User: The target is an anti-sigma factor antagonist from Quadrisphaera.

Target sequence: MRRPLDVDLHRNDENDEVEVLHLIGDLDLQSAPELRGWSSELLAEPADGGERATVVVVDLTDVPFVDSTGVGALLSVRREVRARGGELVLAGPSPELRHLLGSLGLPAVLRVYDTRDDAVAHLRQPDVSS

Starting nanobody, numbered sequentially along the chain: EVQLQASGGGLVQAGGSLRLSCAASGRTRYIGYVAWFRQAPGKEREFVTAINWRGGDTSYTDSVKGRFTISRDNAKNTVYLEMNSLKPEDTAVYYCATHLSLNNRIYEDEERYRYWGQGTQVTVSS

The predicted pose of the binder on its target:
């Protein structure tokens, strides 16, 4: 049974630079184009002075199914975020998705966290540089 | 963040009418769905009605169908609840709630709603 994909937005109250995309449902051939379109609209935010997020957390906790087309959509969103100088990370992927990412060699370029809270906590720790 | 201001409550006799308003401010561009919930004294908060922002689709709990109408005014970032044929059992604090979403769905589960107004009291006397 296919679940339609919903995307809810959650701004981190403590860090306005982080936008959480909470995905709910299946990320597959049918929903991948929807995700790409919705994400492009979000990333293009209007010139009315809105703050742009520099980090996008994709929360996959409520995504029971992701296929290779869905992974492709995630990579497309990441490319768009990085073209704007930002970063995209994943949170809460299923064991099956973790395995798929591993078989594709993607953990080298996609950071994965157990939960959205873990991702946000890690991103709030600035690099120590001299 | 989104801030919601509910207003329009009051005291009315059974059979009467009220109009509630829920005005949104802040990050309103991505409002996806808005709902009214209500909580009577000593009871759990319950879903009343919802509307999606973009498509205007609506849902109503059975006990209010035909009596309540939800609508929106996009120019004012405001949702209205017209309540007609009011009954004493409609007495409650009415809350509007919303969440930011990129899709066109609505939800009856209050856990889907992140932003809540402070509520407005509706009292229907017999």

Every structure and binding effect discussed here is computed, not measured.

The first step is Y30→W + N103→S + E111→S in the binder. Y30 in CDR1 rests against target L9 and L42. In CDR3, N103 hydrogen-bonds to target D6 and lies against D6 and W38, while E111 has no lasting contact. What happens?

Model: The combination is predicted to stabilize the complex and becomes the baseline. W30 keeps the tyrosine's contacts and adds target E41, S103 preserves the asparagine's, and S111 stays out of contact. Binder L102 also reaches target L42. The larger ring may cover the patch between the target's strand and helix better, though the three replacements are not separated here.

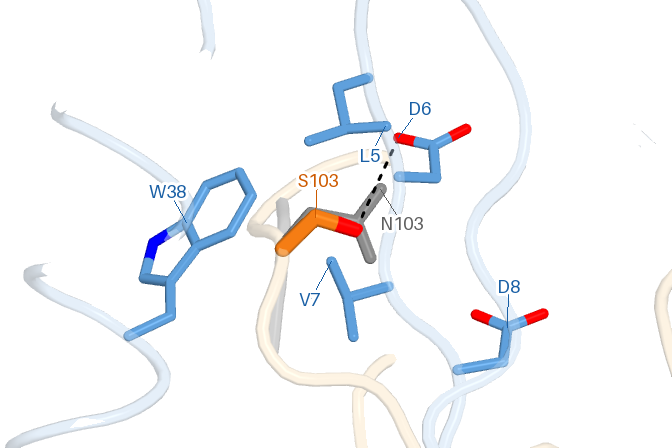
N103→S near target D6, V7 and W38, with the old side chain gray, the new one orange and target residues blue. In every panel, a dashed line is a polar contact in that particular model; the text follows the consensus of the predictions, so the two can differ.

User: Next is R27→H + S103→D + R112→P. R27 in CDR1 forms a salt bridge with target E19, close to the like-charged R11. S103 hydrogen-bonds to target D6, and R112 in CDR3 pairs with D6 and D8.

Model: These are predicted to destabilize the complex greatly, leaving no reliable binding arrangement. Removing two arginines and adding an aspartate probably suits this acidic surface poorly, and proline could also distort the loop.

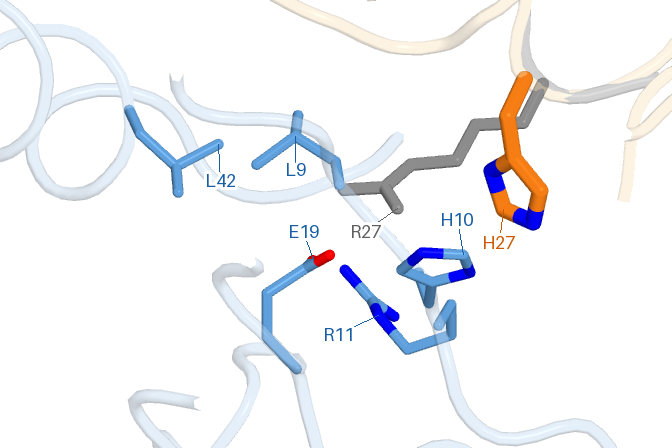
R27→H overlaid on the baseline pose, near target R11 and E19.

User: What about S103→E alone? The serine sits against target D6 and W38, hydrogen-bonding to D6.

Model: A large destabilization is predicted, and the binder cannot be placed with confidence. Glutamate likely crowds the site and brings a negative charge beside D6, so the serine stays.

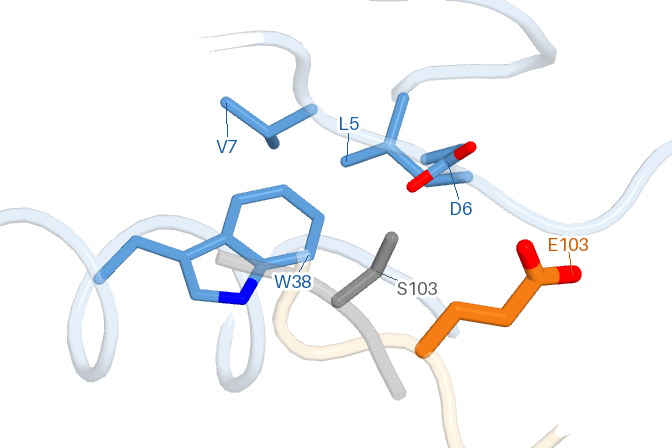
S103→E with target L5, D6, V7 and W38.

User: And R29→M + Y107→F + R114→S? R29 in CDR1 grazes target E45. In CDR3, Y107 leans on and hydrogen-bonds to target D6, and R114 brushes H10.

Model: This set is predicted to destabilize the complex severely, with no dependable pose. Phenylalanine lacks the hydroxyl that bonds to D6, and two positive charges disappear. Either loss could matter.

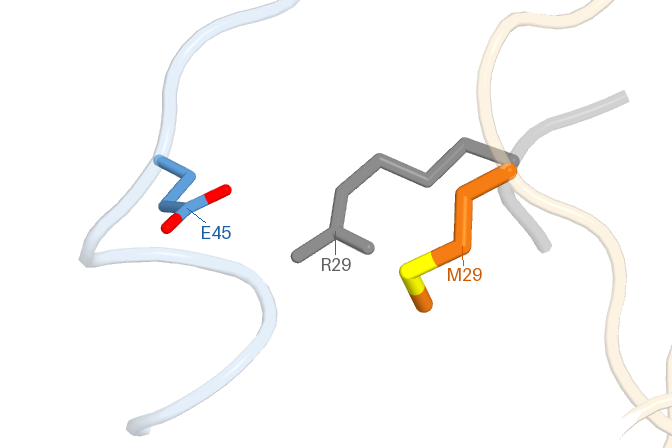
R29→M superimposed on the baseline pose, beside target E45.

User: Now R29→N + L100→Y + L102→Y. R29 only skims target E45. In CDR3, L100 and L102 form backbone hydrogen bonds with target L9 and V7, respectively, and the L102 side chain nestles among V7, L9, W38 and L42.

Model: The prediction is a much less stable complex whose geometry is uncertain. The leucines run along a target strand, where bulkier tyrosines may disturb the backbone pairing or overfill the hydrophobic pocket. A contribution from R29→N cannot be excluded.

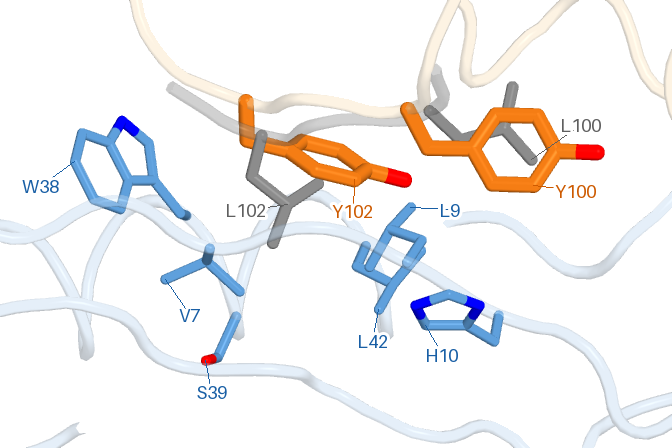
L100→Y + L102→Y overlaid on the baseline pose, near target V7, L9, W38 and L42.

User: What does Y33→R do? This CDR1 tyrosine hydrogen-bonds to target D8.

Model: It is predicted to stabilize the complex and joins the baseline. R33 forms a salt bridge with D8, and that charge pairing is the likely benefit. Binder S103 gains a hydrogen bond to the target V7 backbone and R114 gains one to H10, while binder E1 loses its bond to the R11 backbone.

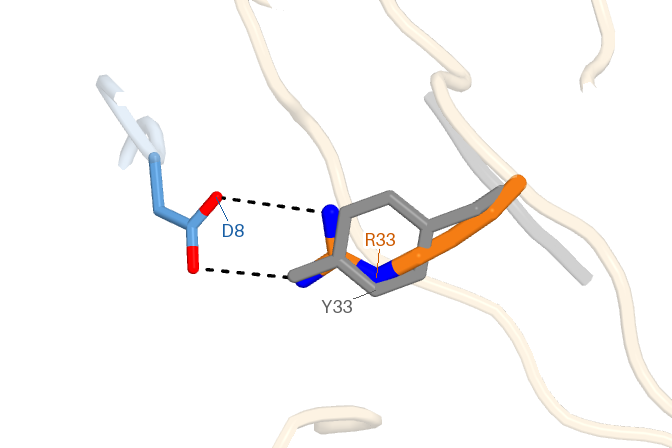
Y33→R beside target D8.

User: Then comes R27→M. The arginine now pairs with target E19 and E45, still close to R11.

Model: The complex is predicted to be far less stable, with no trustworthy pose. Methionine offers length without charge, which suggests that attraction to the glutamates outweighs any repulsion from R11. The earlier set containing H27 fits that reading.

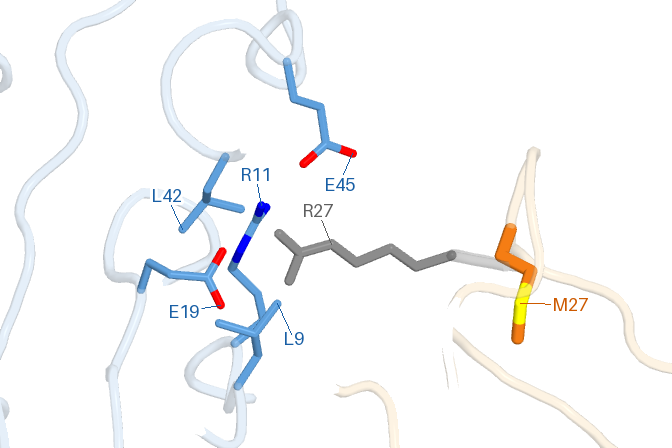
R27→M laid over the baseline pose, near target R11, E19 and E45.

User: How about Y107→H? The tyrosine lies against target D6 and hydrogen-bonds to it.

Model: Histidine is predicted to stabilize the complex and is carried forward. It keeps the hydrogen bond to D6 without the packing, and binder R27 loses its salt bridge to target E45. These contacts do not explain the gain, but they suggest that a smaller polar ring is enough here.

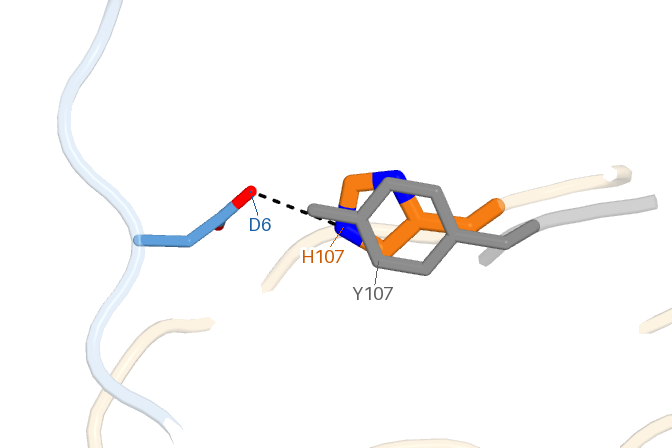
Y107→H beside target D6.

User: And N52→I, in CDR2? The asparagine has no persistent contact with the target.

Model: Predicted stability is essentially unchanged, so the baseline keeps N52. Isoleucine also stays clear of the target, which probably explains the indifference, although binder L100 now packs against target L9.

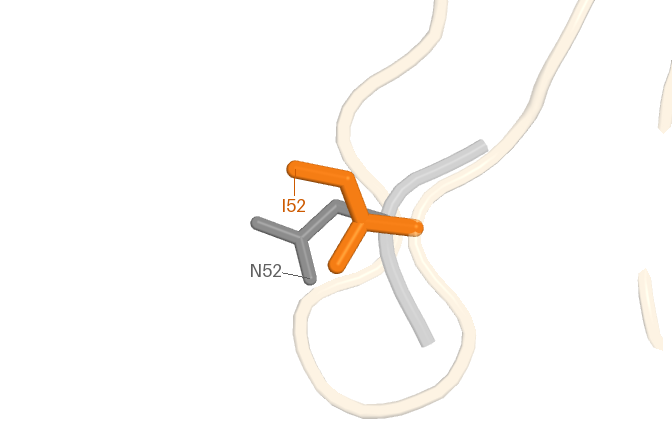
N52→I, with no target residue close enough to be drawn.

User: Next, R33→G + L102→K + R105→K. R33 pairs with target D8, and L102 bonds to the V7 backbone while filling the hydrophobic pocket. R105 in CDR3 lies on target P4, bonds to the L5 backbone and forms a salt bridge with D6.

Model: Together they are predicted to destabilize the complex sharply. G33 loses contact, and K105 only grazes P4 and D6. K102 gives up the strand pairing and lies along the target helix, touching W38 and E41 and bonding to the G37 backbone. Binder S103 also loses hold of target V7 and W38. Lysine's charge probably suits the pocket poorly, but several anchors disappear at once.

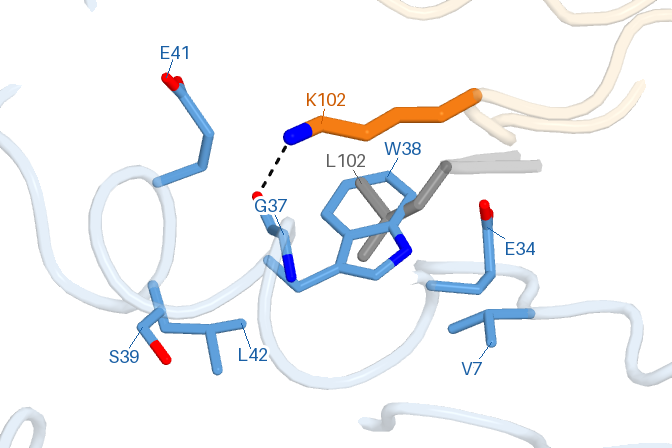
L102→K among target V7, G37, W38, E41 and L42.

User: What about R105→W alone? The arginine contacts target P4, the L5 backbone and the D6 carboxylate.

Model: That replacement is predicted to destabilize the complex. Tryptophan rests on P4 and D6 and retains the hydrogen bond to L5, but the salt bridge is gone. Packing apparently cannot make up for the charge, so R105 stays.

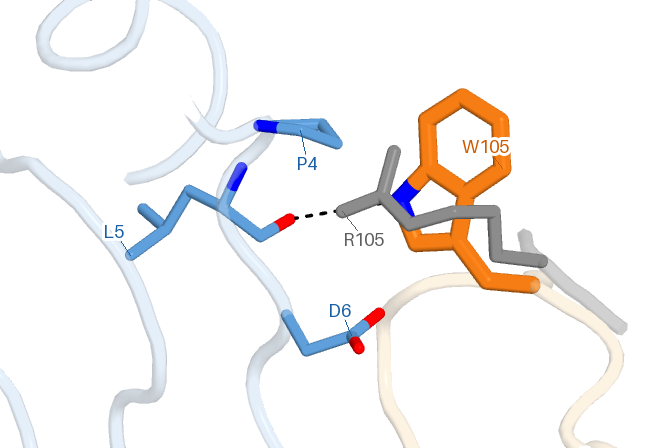
R105→W with target P4, L5 and D6.

User: Now W30→Y + L100→G + S103→Y. W30 covers target L9, E41, L42 and E45, hydrogen-bonding to E45. L100 pairs with the L9 backbone. S103 touches target W38 and bonds to D6 and the V7 backbone.

Model: A large loss of stability is predicted, and the binder shifts. Y30 leaves the helix for target L9, H10, R11 and E19, and the G100 backbone bonds to D8 instead of L9. Y103 lies on L5, D6 and W38 without the serine's hydrogen bonds. Binder R27 trades target E19 for D16, R29 picks up E19, and R33 loses D8. Since the starting design also has Y30, glycine's flexibility or the bulk at 103 seems a likelier cause of the shift.

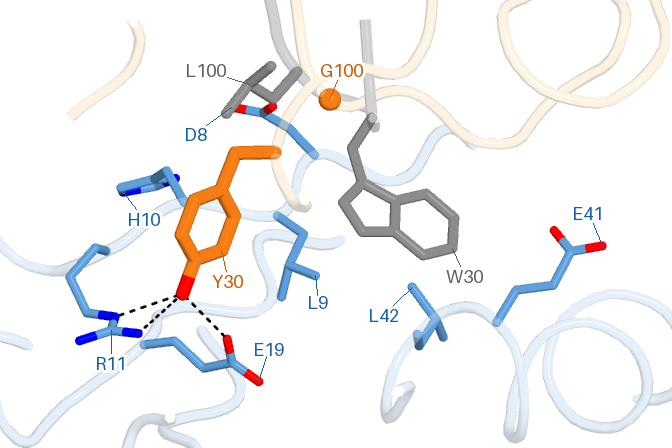
W30→Y + L100→G near target D8, L9, R11, E19, E41 and L42.

User: What if S103→N restores the original residue? The serine bonds to target D6 and the V7 backbone, beside W38.

Model: The reversal is predicted to destabilize the complex. Asparagine makes the same contacts, but binder S101 loses its hydrogen bond to the V7 backbone. The larger side chain may nudge the loop away from the strand. In this background, serine is preferred and remains.

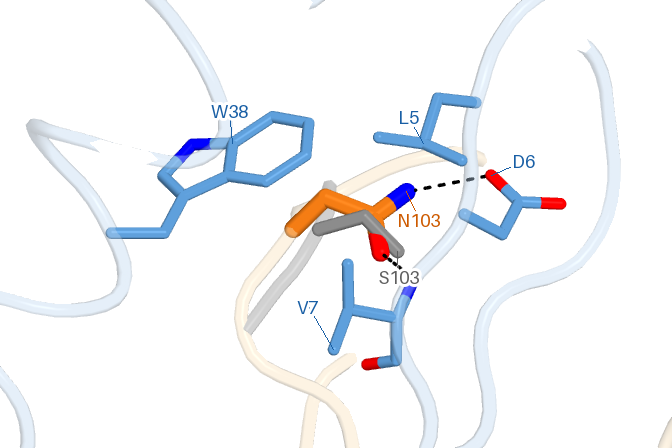
S103→N near target D6, V7 and W38.

User: And R112→K? The arginine forms salt bridges with target D6 and D8.

Model: Lysine is predicted to destabilize the complex despite keeping the charge. It leaves the aspartates and merely brushes target I24, while binder R105 loses its bond to the L5 backbone. Arginine's longer reach and broad guanidinium group are probably needed to span D6 and D8.

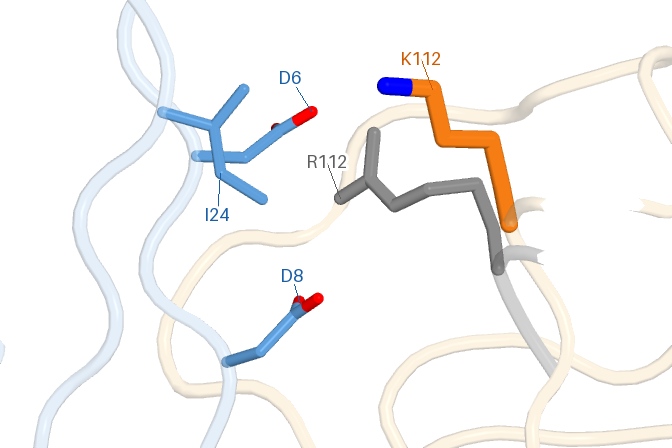
R112→K with target D6, D8 and I24.

User: Next is N52→I + G55→T + R114→A. N52 and G55 in CDR2 have no lasting target contacts, and R114 lies against target H10.

Model: This combination is predicted to stabilize the complex and becomes the baseline. None of the new residues steadily touches the target, so the contacts leave the gain unexplained. N52→I alone makes little difference, which points toward the other replacements or a joint effect.

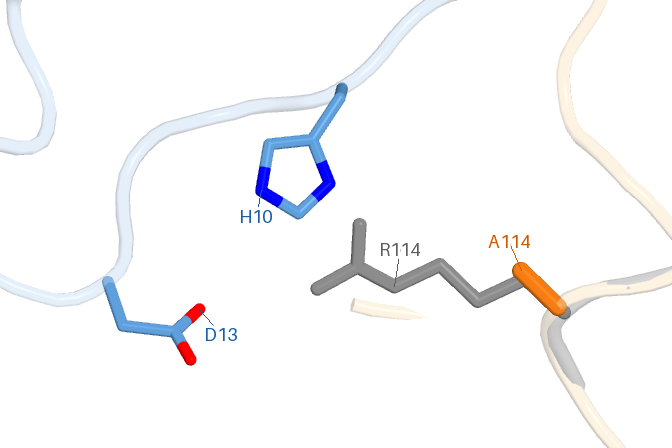
R114→A near target H10 and D13.

User: Which design is best overall?

Model: The baseline just reached, which carries Y30→W + Y33→R + N52→I + G55→T + N103→S + Y107→H + E111→S + R114→A. Its complex is predicted to be far more stable than the starting one, with a confidently modelled interface.

Final sequence: EVQLQASGGGLVQAGGSLRLSCAASGRTRWIGRVAWFRQAPGKEREFVTAIIWRTGDTSYTDSVKGRFTISRDNAKNTVYLEMNSLKPEDTAVYYCATHLSLSNRIHEDESRYAYWGQGTQVTVSS

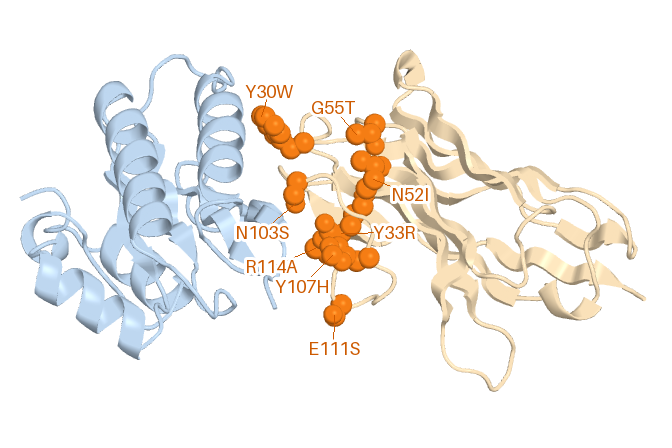
The final complex, with the target pale blue, the binder pale orange and side chains that differ from the start as orange spheres.

User: What does this target want from a binder?

Model: The predictions favor a CDR3 that pairs with the target strand at V7 and L9 through binder positions 100 to 102. Leucine at 102 fills the pocket formed by target V7, L9, W38 and L42, and tryptophan at 30 covers the adjoining helix surface.

Around that core, they favor arginines facing the target's acidic residues: R27 toward E19 and E45, R33 toward D8, R105 toward D6, and R112 across D6 and D8. Serine at 103 and histidine at 107 supply compact hydrogen-bonding partners for D6. Binder positions 52, 55, 111 and 114 need no steady target contact.

The predictions argue against acidic or larger residues at 103, neutral replacements for the arginines at 27 and 105, and even lysine at 112. Tyrosine or glycine at 100 and tyrosine or lysine at 102 also look unfavorable, though that evidence comes only from combined replacements.